Side-chain substitutions in a nanobody against a DUF2283 protein

The target was a bacterial DUF2283 domain-containing protein.

Target sequence: MAQYYFEREVRTSNGECYTVLEDGKSIGRLDLHFVPGIVHGTLVVSESLTQDAIQELMSMIDEDLTDAIGVERDDLVIHVHQGRDLGVFTHNDPNIHEGHGDSGTTTPPAGA

Starting nanobody sequence: QVQLVESGGGLVQPGGSLRLSCAASGFFFQFFYMTWVRQAPGKGPEWIATISSSGETYYDDSTKGRFTISRDNAKNTLYLQMTSLKPEDTALYYCAKLSPKNRDIGIDGIQYRGPGTQVTVSS

Computed backbone of the complex, before any changes:
């Protein structure tokens, strides 16, 4: 049975960013913004997730956020997208391959 | 805050029909499994039916074929259509939100329930 959980990667005074894991494998991201009374967010998940898996994730976001964040809220607004993971790009990243496997390498242009 | 409010109960003659509604708020209704449970006086709770977020339905054998669970995600509303009602169906009927962490689709999976609506089947 697949187990989903959220690993917080970033916390600021007004937001949190999470990696979404399925059995320890990254399958998406959840970025949250806290405003008075409202939590706004974006969930992006892998194309491989079924509609049932996405619905389970949404129910866990709703439930776990209520218990874990500890802020008053009158609403929770989540924009949901499903797509192909193109990788993580940083200024100091000489090799980019998707975060799920051991294939593919992207080399930045020299002298850019 | 999660709120569930049932309606549509009442007194009905044997063989009759009723449609129960459950208005939901305070959570992403469309992404949760929802269930109907009933409890007659002096008895334990009895699972009736569960509907998944995608619309798959599951029924207890005792009411299968007579009761139909459905949902309208645009209106945040859960329904139970009951037909061929019998005196044994007399009970308090309540809708419930299941926990996504507990994979039981019956009573043991219930996280929240409403106050219920009374259904009485009597001549």

All structures and effects on binding described here were computed rather than measured.

The first candidate carried F31A in the binder's CDR1, where the phenylalanine had rested against target Q55 and M58. The substitution was predicted to impair binding. No reliable complex was obtained, plausibly because a methyl group could not cover the stretch of helix that the ring had shielded.

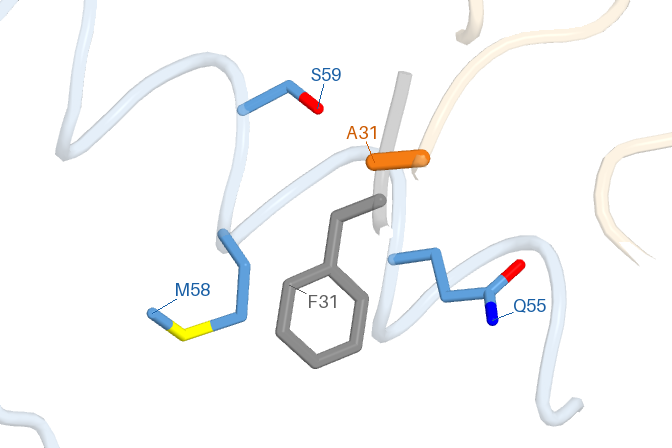
Binder F31A beside target Q55, M58 and S59, with the old side chain in gray, the new one in orange and target residues in blue. Each close-up shows one of several predicted models, with close polar atoms joined by dashes; the description keeps to bonds found in a majority of the models.

F28N replaced another CDR1 ring, which lay against target M58, D62, L76 and I78 while its backbone hydrogen-bonded to D62. Predicted affinity was lower, and the binder could not be placed with confidence. A small polar amide was probably a poor match for this largely hydrophobic patch between helix and strand.

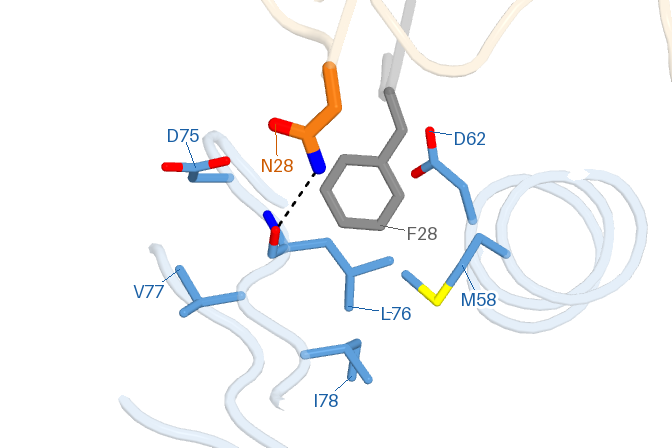
Binder F28N with target M58, D62, L76 and I78.

F28L put leucine in place of the same ring, at the same patch. This too was predicted to impair binding, and the pose was uncertain. Hydrophobicity alone therefore seemed insufficient, and reach or shape may also have mattered.

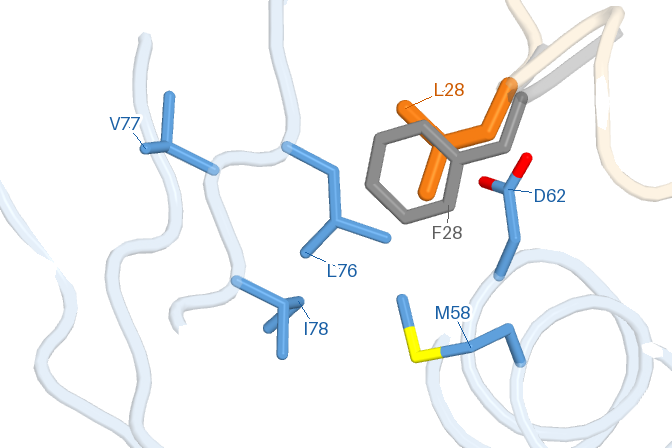
Binder F28L with target M58, D62, L76 and I78.

The next candidate combined F28T at that patch with S54D and R103K. Binder S54, in CDR2, had grazed target D52 and Q55, and R103, in CDR3, had contacted target M1. Predicted affinity was lower than for the starting design, with no dependable pose. Loss of the ring could have contributed, as could an aspartate near target D52, but the effects were inseparable.

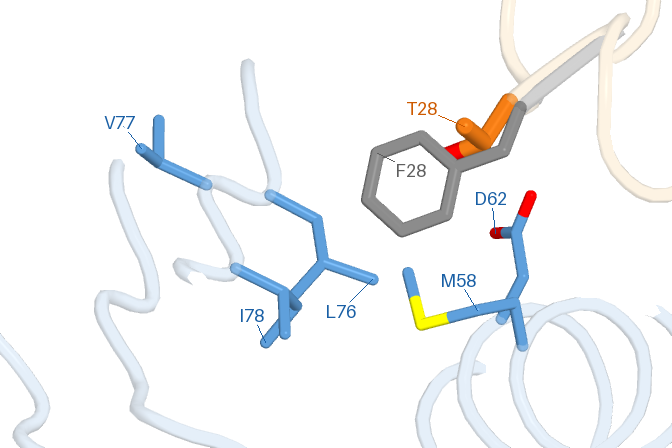
Binder F28T, overlaid on the earlier pose, near target M58, D62, L76 and I78.

P100A altered a CDR3 proline that sat against target S59, M60 and E63. It was predicted to improve binding greatly, and this candidate became the best design so far. The alanine contacted S59, and both its backbone and binder S99 formed hydrogen bonds to E63, while those from binder S53 to target Q55 and from binder Q111 to E63 were lost. Proline lacks a backbone NH, so the gain probably came from offering this donor to the carboxylate.

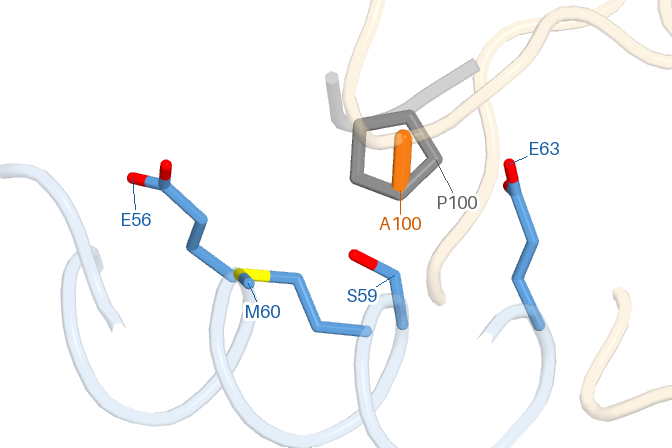
Binder P100A with target E56, S59, M60 and E63.

On that background, S53P changed a CDR2 serine that now only brushed target Q55. Predicted affinity was higher, and the substitution was carried forward with P100A. The proline's contact with Q55 was equally marginal, so the contacts did not explain the gain, although a stiffer loop was one possibility.

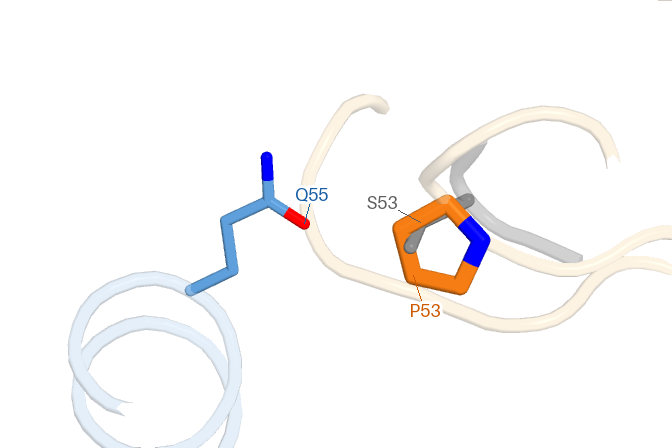
Binder S53P beside target Q55.

F27H, F31N and L98R were then introduced together. Binder F27 had lightly touched target D62, F31 had covered target Q55, M58 and S59, and L98 had made no lasting contact. The combination was predicted to impair binding severely and gave no reliable complex. Removal of the F31 ring was a plausible cause, given F31A, though the other substitutions may have contributed.

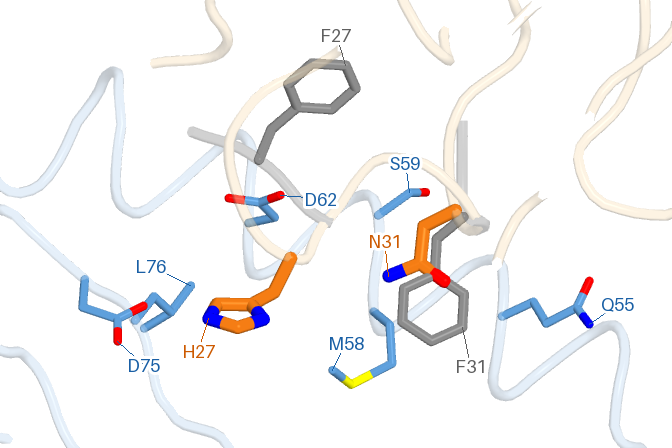
Binder F31N and F27H, overlaid on the earlier pose, near target Q55, M58, S59 and D62.

Q111L replaced a CDR3 glutamine lying against target E63. Predicted affinity was essentially unchanged, and glutamine was retained. Leucine preserved the contact, but E63 lost a salt bridge with binder K97 and its packing with binder K101. The amide at position 111 was apparently dispensable in this background.

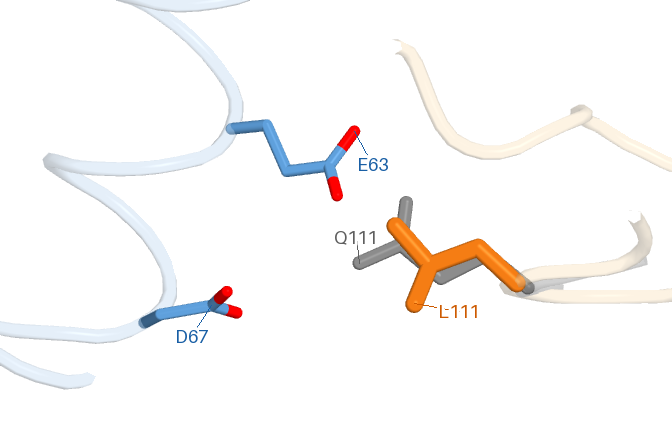
Binder Q111L with target E63 and D67.

In CDR1, F32L exchanged a ring that spanned target S59, D62 and E63. Predicted affinity was much lower. Leucine reached only S59, and binder A100 lost a contact that it had by then made with target M60. The ring had probably helped to seat both CDR1 and CDR3 on the helix.

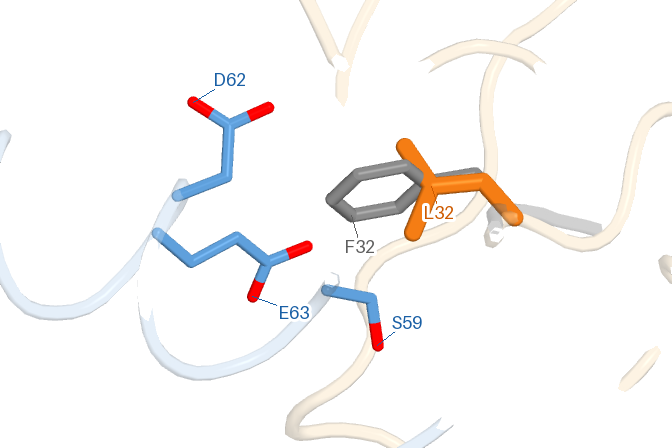
Binder F32L with target S59, D62 and E63.

F28I returned to the phenylalanine that contacted target M58, D62, L76 and I78. The substitution was predicted to impair binding strongly. Isoleucine kept the backbone hydrogen bond and touched D62 and L76, but no longer met M58 or I78. Its shorter side chain, branched next to the backbone, may have fitted the patch poorly.

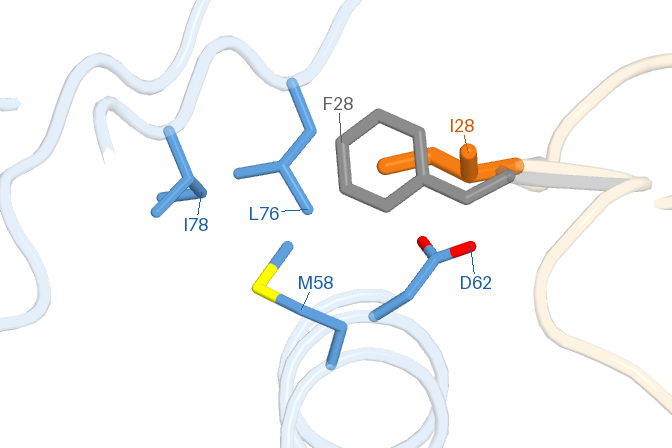
Binder F28I with target M58, D62, L76 and I78.

Another candidate combined F31Y, L98W and S99V. Binder F31 had lain over target Q55, M58 and S59, L98 had lacked a steady partner, and S99 had hydrogen-bonded to target E63. Predicted affinity was far lower than for the best design so far, and the pose was unresolved. Valine could not supply the serine's hydroxyl, and the larger aromatics may have caused crowding, but no single cause was isolated.

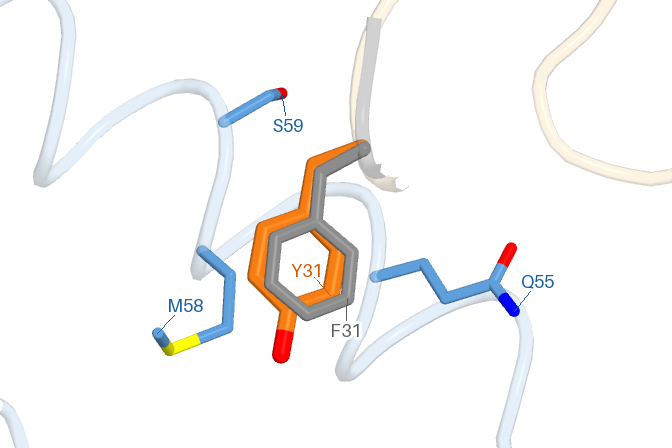
Binder F31Y, overlaid on the earlier pose, near target Q55, M58 and S59.

F28M was next combined with A100T and Y112R. Binder F28 had occupied the hydrophobic patch, A100 had touched target S59 and M60 while bonding to E63, and Y112 had grazed target T66. Together they were predicted to impair binding. Methionine kept the ring's contacts except I78, threonine added packing and a hydrogen bond with E63, and arginine found no stable partner. The added bond apparently did not offset costs elsewhere, whose source remained unclear.

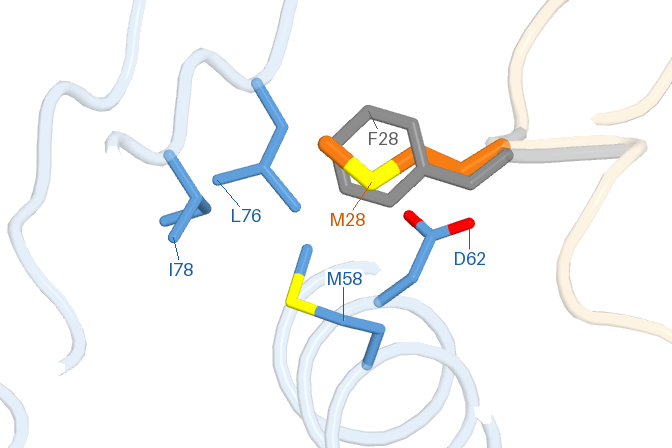
Binder F28M with target M58, D62, L76 and I78.

Y112K alone replaced the CDR3 tyrosine that skimmed target T66. Predicted affinity stayed about the same, and the substitution was not kept. Lysine made no persistent contact, and binder K101 ceased to pack against target E63. The tyrosine thus seemed to contribute little at this stage.

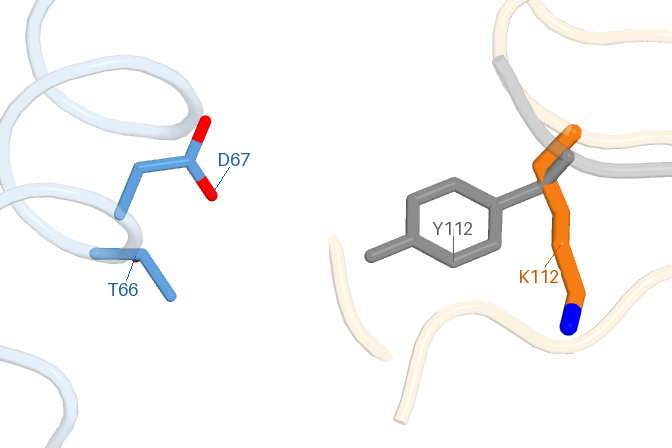
Binder Y112K with target T66 and D67.

The following candidate carried F28M, F32H and K101R. Binder F28 had contacted target M58, D62, L76 and I78, F32 had spanned target S59, D62 and E63, and K101 had touched target E63 and formed a salt bridge with D64. The set was predicted to improve binding and joined S53P and P100A in the best design so far. Methionine retained D62, L76 and the backbone bond, while histidine lay against S59 and D62 and hydrogen-bonded to the latter. Arginine kept the salt bridge, contacted target M60 and bonded to the backbone of target Y4, and binder Y112 gained a hydrogen bond to target D67. These polar interactions may have outweighed the reduced packing at position 28, so methionine itself was not shown to be beneficial.

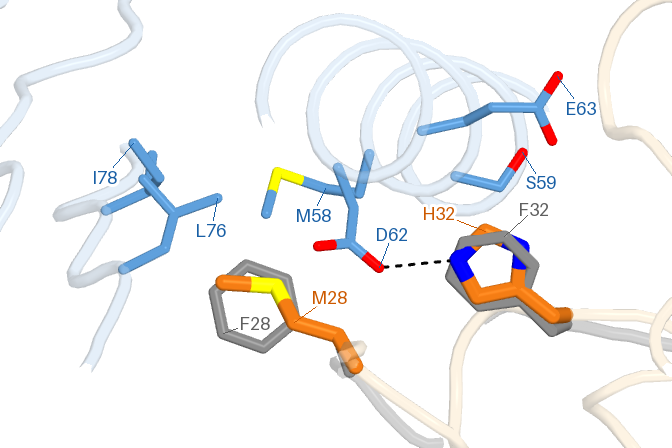
Binder F28M and F32H with target M58, S59, D62, E63, L76 and I78.

R101K then reverted the arginine that linked target Y4, M60 and D64. Predicted affinity was lower, and arginine stayed. Lysine preserved only the salt bridge with D64, which suggested that the reach and hydrogen bonding of the guanidinium group mattered beyond its charge.

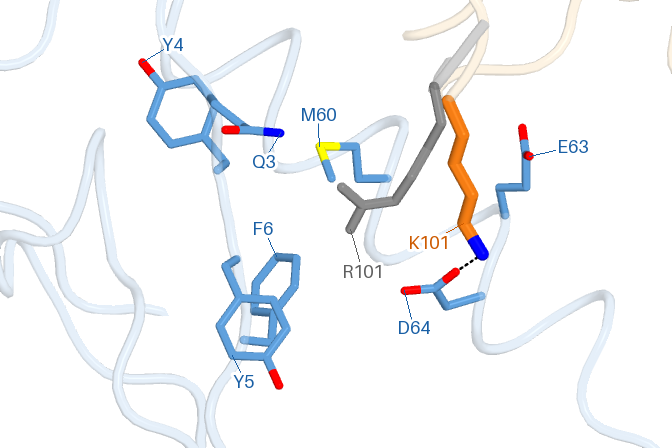
Binder R101K with target Y4, M60, E63 and D64.

H32K, S99Y and Q111R were made together. Binder H32 had contacted target S59 and bonded to D62, S99 had bonded to target E63, and Q111 had touched E63 and bonded to target D67. This candidate was predicted to impair binding greatly, and no trustworthy pose emerged. Extra positive charge facing an acidic helix apparently could not compensate for altering closely fitted side chains, although their separate effects were unknown.

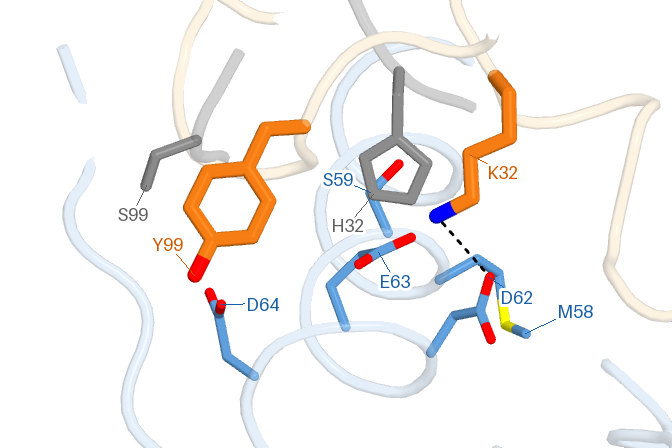
Binder H32K and S99Y with target S59, D62, E63 and D64.

The best design overall carried F28M, F32H, S53P, P100A and K101R. Its interface was modelled with confidence, and its predicted affinity was far higher than that of the starting nanobody.

Final sequence: QVQLVESGGGLVQPGGSLRLSCAASGFMFQFHYMTWVRQAPGKGPEWIATISPSGETYYDDSTKGRFTISRDNAKNTLYLQMTSLKPEDTALYYCAKLSARNRDIGIDGIQYRGPGTQVTVSS

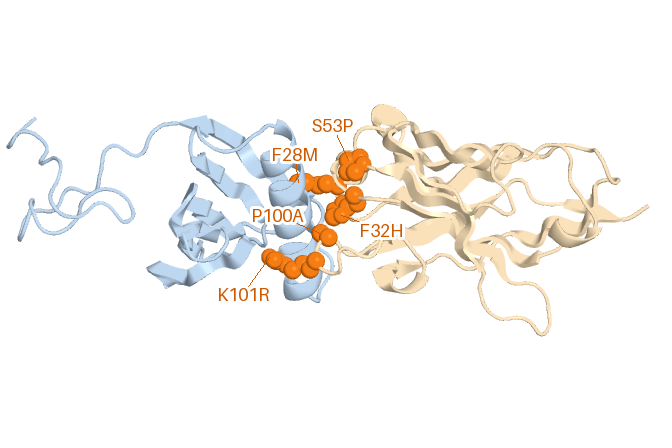
The final complex, with the target in pale blue, the binder in pale orange and side chains that differ from the start as orange spheres.

Taken together, the predictions favored a binder that covered the target helix from Q55 to D67 and offered well-placed donors to its acidic residues. In CDR3, this meant a free backbone NH on a small residue at position 100, with S99 and K97 also engaging target E63, and arginine at 101 to reach target Y4, M60 and D64. Binder R103 met target M1, A2 and E56, though it was never varied alone. In CDR1, they favored phenylalanine at 31, a flat ring such as histidine or phenylalanine at 32, and phenylalanine at 28, or methionine when accompanied by H32 and R101. Proline was preferred to serine at binder position 53, while 111 and 112 tolerated single substitutions before they bonded to target D67. The predictions disfavored short polar or branched aliphatic residues at 28, removal of the ring at 31 or 32, proline at 100, and combinations that placed bulkier side chains at 98 or 99.